Mutations in a minibinder against a halobacterial PIN domain protein

The target was a PIN domain-containing protein from Halobacteria.

Target sequence: MVILDTQYLGALADQDEQARAKAGELRDSSAPLRVPTAVVWEAYTGVGNVASAEDADALRGLYERLVAARSPLDMTPEVARRAGELNGAHMRSDTRATLDGADSVVAAHGLLLNEAVLSNDSDFQDVDGLAVVTY

Starting binder sequence: MSRRERERAIDARLSAVLQEIVRRVDELEADPEASAEEVFLNMQTGIFYFFLLQRRLWRALRQ

A model of the two together, with the target as the first chain:
Amino acid sequence: MVILDTQYLGALADQDEQARAKAGELRDSSAPLRVPTAVVWEAYTGVGNVASAEDADALRGLYERLVAARSPLDMTPEVARRAGELNGAHMRSDTRATLDGADSVVAAHGLLLNEAVLSNDSDFQDVDGLAVVTY
Amino acid sequence: MSRRERERAIDARLSAVLQEIVRRVDELEADPEASAEEVFLNMQTGIFYFFLLQRRLWRALRQ
């Protein structure tokens, strides 16, 4: 199972050749694709940030269909504890990148599930024990 | 262009993109030959493309 972050999805939307090639590989492998609820939280920031109620309703409707098609990875208490500890440790580190926004939660999912995070963001490569797949 | 004009241009662009995503997702969901995984990936891609575009454009305006 491959955990997707927001940078990968943005590269797909921008038709990045490497991201599109990686999406084809994942489709062919039939690997399950999961999105953490922390990434959904960032997406719903977009719902609150649109100019019109009509567009907000349309965007909310798309996100509801996404969740109905495949349940996101929940931020359980165990995930939250691990993510919080990672975030705090990286904030104090002289050598490791900070895990901004949902990144600490994404990393915690990967560590606890023993699954790779798909990202070109080098910040994930600073996380000890996390498998990172680039594109 | 004034800041207010740039804000209106961003909103118009985002609205147009959003409506295209809705149209494409509706077409895929109605297509009997589209696999469930294909529909899901395209839906994810469109939705998060909109989110990241929205974030990118508004961050650029705020600088």

All structures and effects described here came from comparing computed models, and none was measured.

After Gln19→Arg/Tyr49→Phe, predicted binding was essentially unchanged, and the starting design remained the baseline. Gln19, in the binder's first helix, had made a hydrogen bond to target Asp55, which arginine only grazed. In the second helix, phenylalanine rested on target Ala13 as tyrosine had, suggesting that the hydroxyl added little.

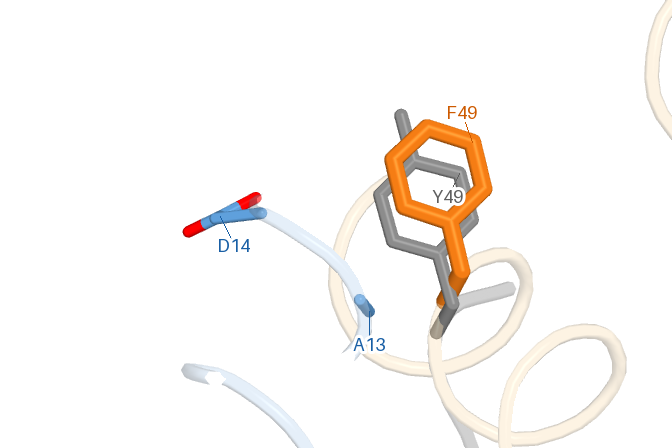
Tyr49→Phe near target Ala13 and Asp14, with the old side chain in gray, the new one in orange and target residues in blue. Throughout, dashed lines are the polar contacts of just the one model drawn; a bond that most other predictions lack is treated as absent in the text.

The Leu18→Asp/Gln44→Asp variant was expected to fall behind the baseline and was dropped. Binder Leu18 had lain against target Asp55, Ala58 and Leu59, and binder Gln44 against target Val35 and Leu66. The variant could not be placed reliably on the target. Burying carboxylates on largely nonpolar surfaces, one of them beside another acid, was probably costly.

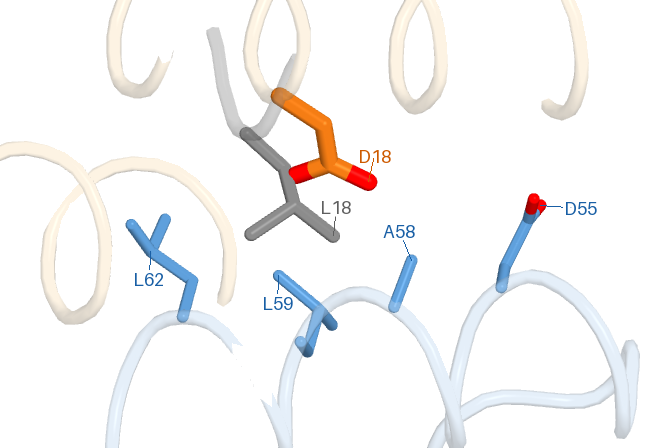
Leu18→Asp with target Asp55, Ala58, Leu59 and Leu62.

For Phe48→Trp/Phe50→Tyr, tighter binding was computed, and this variant became the baseline. Of the target residues Leu9, Val35, Val39 and Ala43 that Phe48 had touched, tryptophan kept only Val39. Tyr50 stayed on target Leu59 but left Val50. The binder shifted, and its Arg55 formed a salt bridge with target Glu42. The gain may have come from this repositioning, since neither new ring found new partners.

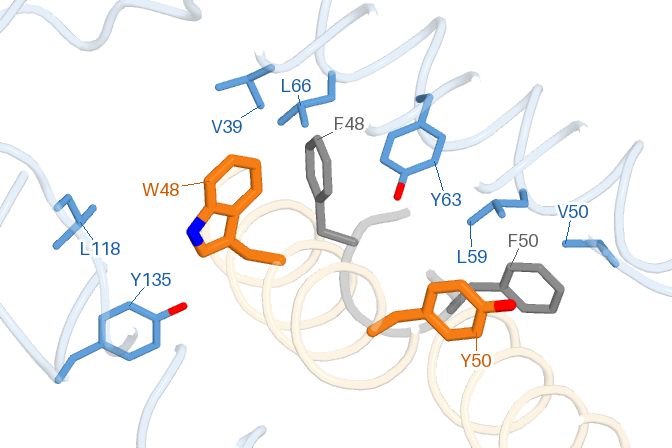
Phe48→Trp/Phe50→Tyr with nearby target residues, including Val39, Val50 and Leu59.

Bearing Glu37→Asp/Phe40→Leu, the binder was predicted to bind less strongly, and the pair was discarded. Early in the second helix, Glu37 had only brushed target Arg27, while Phe40 had covered target Leu66, Ala69 and Arg70. No dependable model of the complex emerged to show what the smaller side chains did.

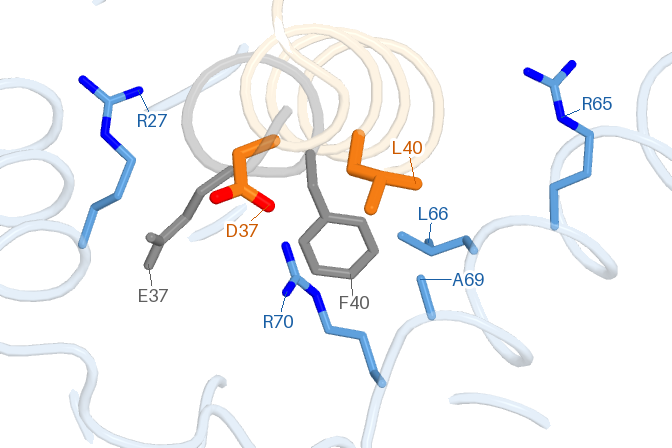
Glu37→Asp/Phe40→Leu with target Arg27, Leu66, Ala69 and Arg70.

With Glu37→Asp alone, predicted binding was also reduced, and the baseline stood. The binder's placement was again uncertain. Shortening this acid could therefore have accounted for the preceding loss, although its faint contact with target Arg27 did not explain why.

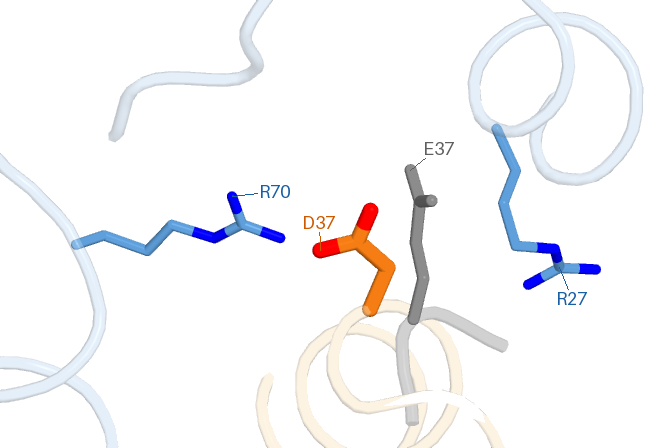
Glu37→Asp with target Arg27 and Arg70.

The Glu37→Asp/Glu38→Asp/Trp48→Ile variant was expected to outperform the baseline and replaced it. The binder shifted again. Its Asp37 now formed a salt bridge with target Arg70, and Asp38, replacing a residue with no stable contact, formed one with target Arg27. Ile48 lay on target Thr6 and Leu9, where tryptophan had touched Val39. A mutation unfavorable by itself thus belonged to a favorable set, perhaps because the new position brought the acids within reach of the arginines.

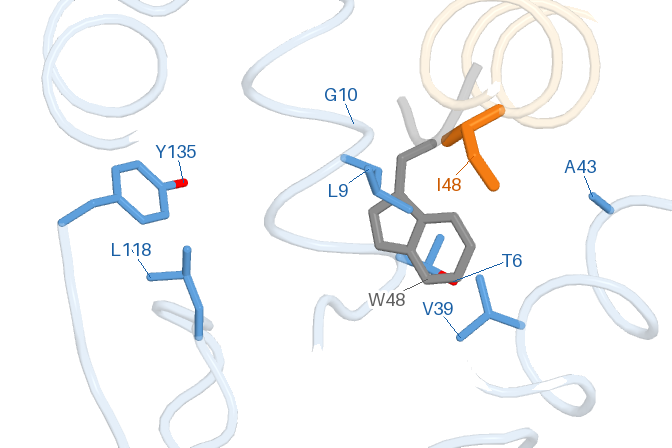
Trp48→Ile with nearby target residues, including Thr6, Leu9 and Val39.

Calculations for Asp26→Trp/Leu41→Phe/Met43→Ser gave much weaker binding, and none of the three was kept. Binder Asp26 had paired with target Arg65, Leu41 had touched target Leu33, and Met43 had lain along target Arg65 and Leu66. The variant had no reliable bound position. Crowding by the new rings or loss of methionine's nonpolar surface might have been responsible.

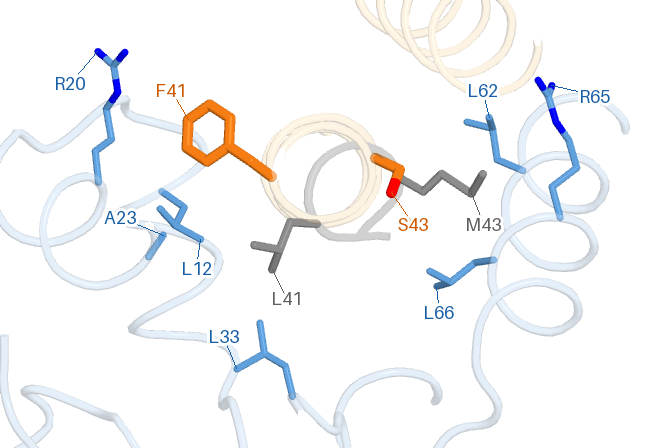
Leu41→Phe/Met43→Ser, overlaid on the baseline's pose, with target Leu33, Arg65 and Leu66.

Carrying Met43→Ile/Gln44→Ala, the binder gained predicted affinity and became the baseline. Isoleucine preserved methionine's contacts with target Arg65 and Leu66. Alanine touched only target Leu9, whereas glutamine had also reached Val35 and Leu66. Removing a polar amide from nonpolar surroundings may have helped, as may alanine's preference for helices, but the two mutations were not separated.

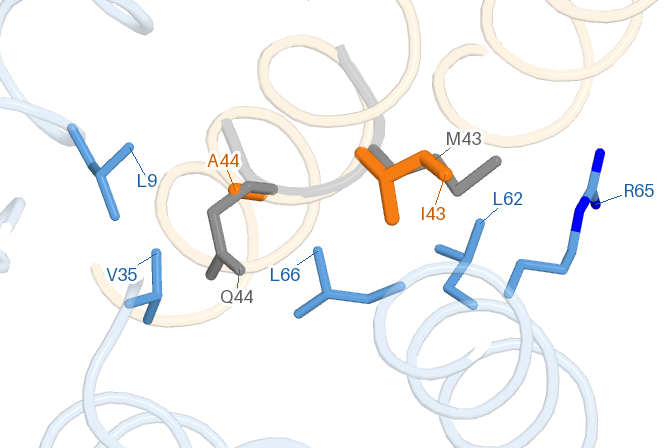
Met43→Ile/Gln44→Ala with target Leu9, Val35, Arg65 and Leu66.

Following Val25→His/Tyr49→Ala/Leu52→Tyr, modelled binding was greatly reduced, and the variant was set aside. Histidine kept valine's contact with target Arg65 but lost Leu62, and binder Glu29 lost its salt bridge to Arg65. Ala49 still met target Ala13, though with far less surface to offer than a ring. Tyr52 packed against target Thr6 and Gly10, which leucine had hardly reached, and hydrogen-bonded to the Thr6 backbone. These additions apparently could not offset the losses.

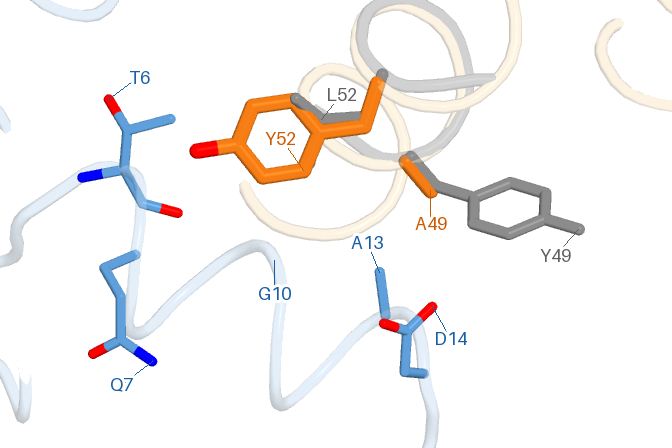
Tyr49→Ala/Leu52→Tyr with target Thr6, Gly10 and Ala13.

Phe40→Leu, now on its own, was expected to surpass the baseline and was adopted. Leucine touched the same target residues as phenylalanine: Leu33, Val35, Leu66 and Arg70. Nearby, binder Asp37 gained a hydrogen bond to the backbone of target Leu33, and binder Val39 reached target Ala69, while some packing elsewhere was lost. The smaller side chain probably let this end of the helix settle closer, a benefit not seen when it was paired with Glu37→Asp in the earlier background.

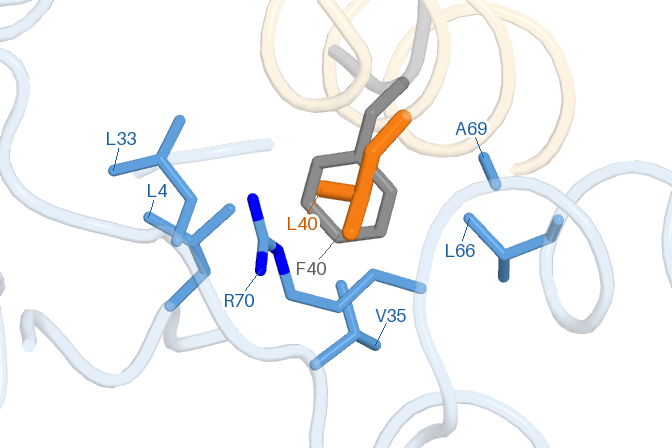
Phe40→Leu with target Leu33, Val35, Leu66 and Arg70.

Weaker binding was computed for Glu29→Asp, so glutamate stayed. Both acids formed a salt bridge with target Arg65, but in the variant the distant binder residue Phe51 lost target Tyr44, Gly46 and Val47. Holding the bridge with a shorter side chain may have pulled the binder slightly out of place.

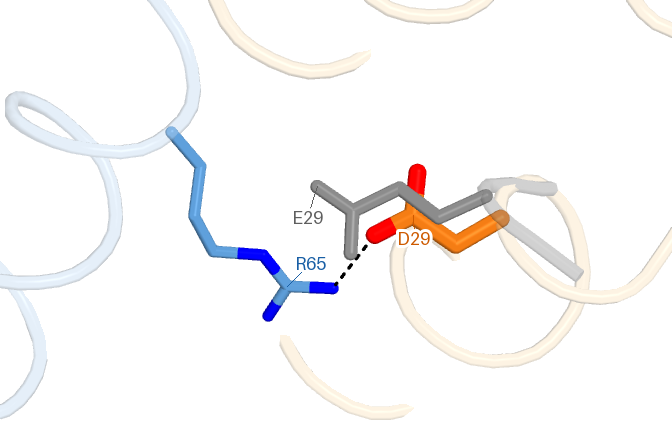
Glu29→Asp with target Arg65.

With Leu40→Ser/Phe51→Ile, the binder was predicted to bind far less strongly, and both mutations were rejected. Serine left target Leu33 and Val35 and merely skimmed Leu66, Ala69 and Arg70, while binder Asp37 lost its hydrogen bond to the target backbone. Phe51 had spanned target Ala43, Tyr44, Gly46, Val47 and Leu59, of which isoleucine retained only Ala43 and Gly46. Nonpolar packing had thinned at both ends of the helix, a likely reason for the large drop.

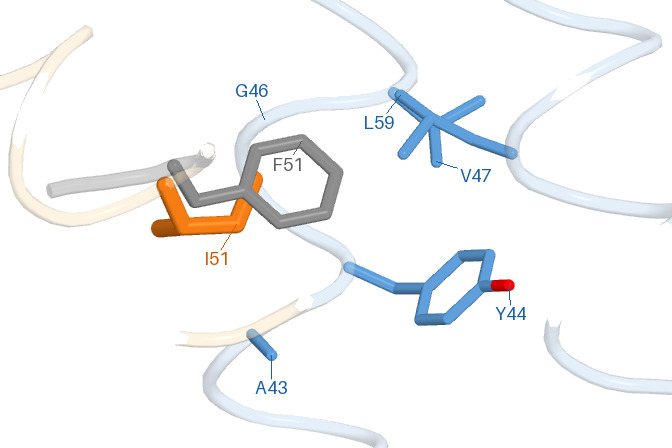
Phe51→Ile with target Ala43, Tyr44, Gly46, Val47 and Leu59.

After Glu33→Leu/Ala36→Glu/Leu41→Arg, predicted affinity declined, leaving the baseline in place. In the binder's loop, Leu33 lost glutamate's marginal contact with target Arg27. Glu36 formed a salt bridge with target Arg70, which alanine had scarcely touched. Arg41 kept leucine's contacts with target Leu12 and Leu33 and added Ala23, but brought a charge to a nonpolar patch. Binder Leu40 lost target Leu33 and Val35, and binder Asp37 lost its backbone hydrogen bond, which may have outweighed the new bridge.

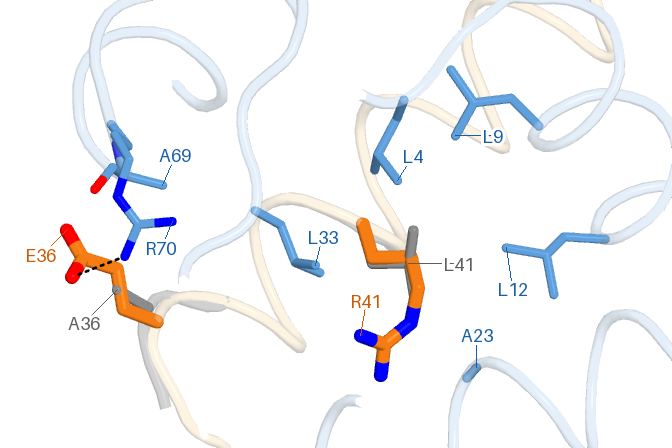
Ala36→Glu/Leu41→Arg with target Leu12, Ala23, Leu33 and Arg70.

The Asp37→Glu/Phe51→Leu variant was expected to trail the baseline and was not retained. Glu37 preserved the salt bridge to target Arg70 but lost the contact with Pro32 and the hydrogen bond to the Leu33 backbone. Leu51 made only glancing contact around target Ala43 and Gly46, where the ring had packed broadly.

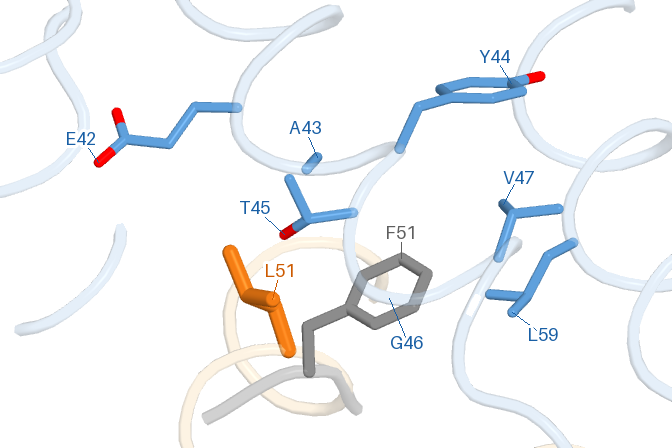
Phe51→Leu with target Ala43, Tyr44, Gly46, Val47 and Leu59.

Phe51→Val alone gave weaker computed binding, and phenylalanine was kept. Valine barely reached target Glu42, Thr45 and Gly46, and binder Ile47 lost target Tyr44. This variant isolated the cost of shrinking position 51 and, with the isoleucine and leucine results, suggested that the site needed the breadth of a ring.

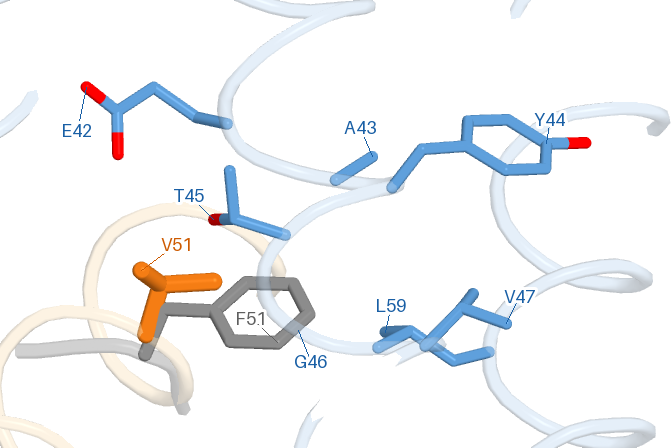
Phe51→Val with target residues Glu42 through Val47 and Leu59.

Bearing Asp37→Glu/Asp38→Glu, the binder had about the same predicted affinity, and the baseline was unchanged. Glu37 again held target Arg70 without the backbone hydrogen bond, while Glu38 touched target Arg27 without the salt bridge. Acid length seemed to matter little for this pair, which pointed to Phe51→Leu as the likelier cause of the loss with Asp37→Glu/Phe51→Leu.

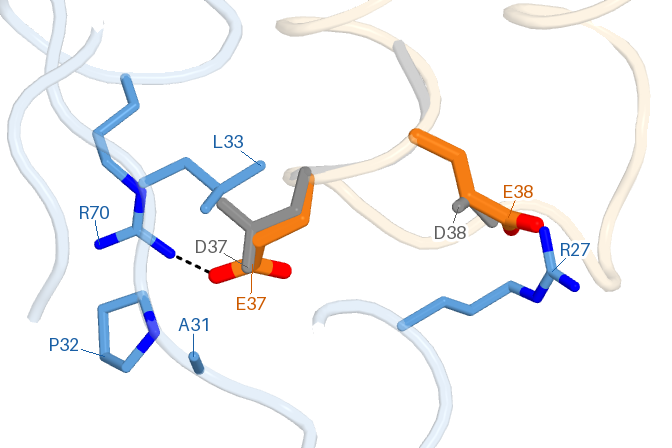
Asp37→Glu/Asp38→Glu with target Arg27, Pro32, Leu33 and Arg70.

Modelled binding after Asp26→Leu/Leu52→Met was also roughly level, and the pair was not carried forward. Leu26 gave up the salt bridge to target Arg65, while Met52 packed on target Gly10 and Ala13, where leucine had barely grazed Gly10. Either the effects cancelled or both were small, perhaps because binder Glu29 still engaged Arg65.

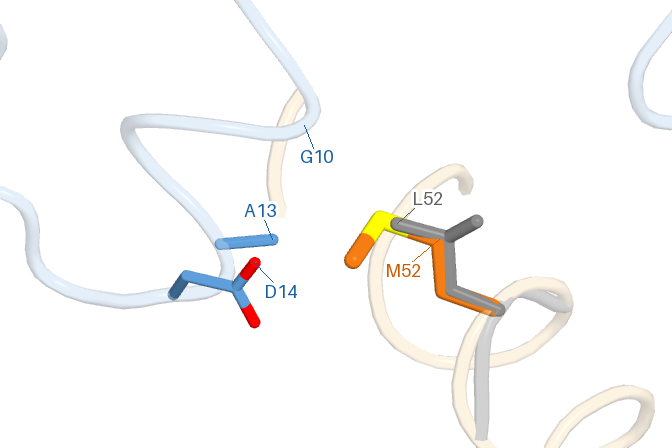
Leu52→Met with target Gly10, Ala13 and Asp14.

The best design was the baseline established by Phe40→Leu. It carried Glu37→Asp/Glu38→Asp/Phe40→Leu/Met43→Ile/Gln44→Ala/Phe48→Ile/Phe50→Tyr and was predicted to bind far better than the starting design, with a confidently modelled interface.

Final binder sequence: MSRRERERAIDARLSAVLQEIVRRVDELEADPEASADDVLLNIATGIIYYFLLQRRLWRALRQ

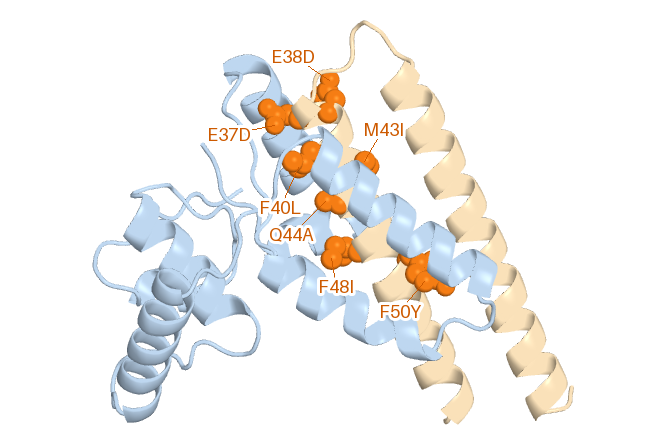
The final complex, with the target in pale blue, the binder in pale orange and side chains that differ from the start as orange spheres.

The predictions favored a binder whose second helix laid nonpolar side chains along the target. The clearest preferences were for the ring of binder Phe51 over target Ala43, Tyr44, Gly46 and Val47, and for leucine at binder position 40 against target Leu33, Val35 and Leu66. Between them, binder Ile43, Ala44 and Ile48 covered target Leu66 and Leu9, although these were only introduced in combinations. Binder Leu18, Val22, Ile47 and Tyr50 completed the packing around target Leu59 and Leu62.

Around this core, the models favored acids facing the target's arginines: glutamate rather than aspartate at binder position 29 for Arg65, and either aspartates or glutamates at 37 and 38 near Arg70 and Arg27. They disfavored a smaller aliphatic residue at 51, as well as combinations that put charged or small polar residues at binder positions 18, 40, 41, 43 and 44. An extra salt bridge or hydrogen bond did not improve predicted binding in the variants that paid for it with core packing.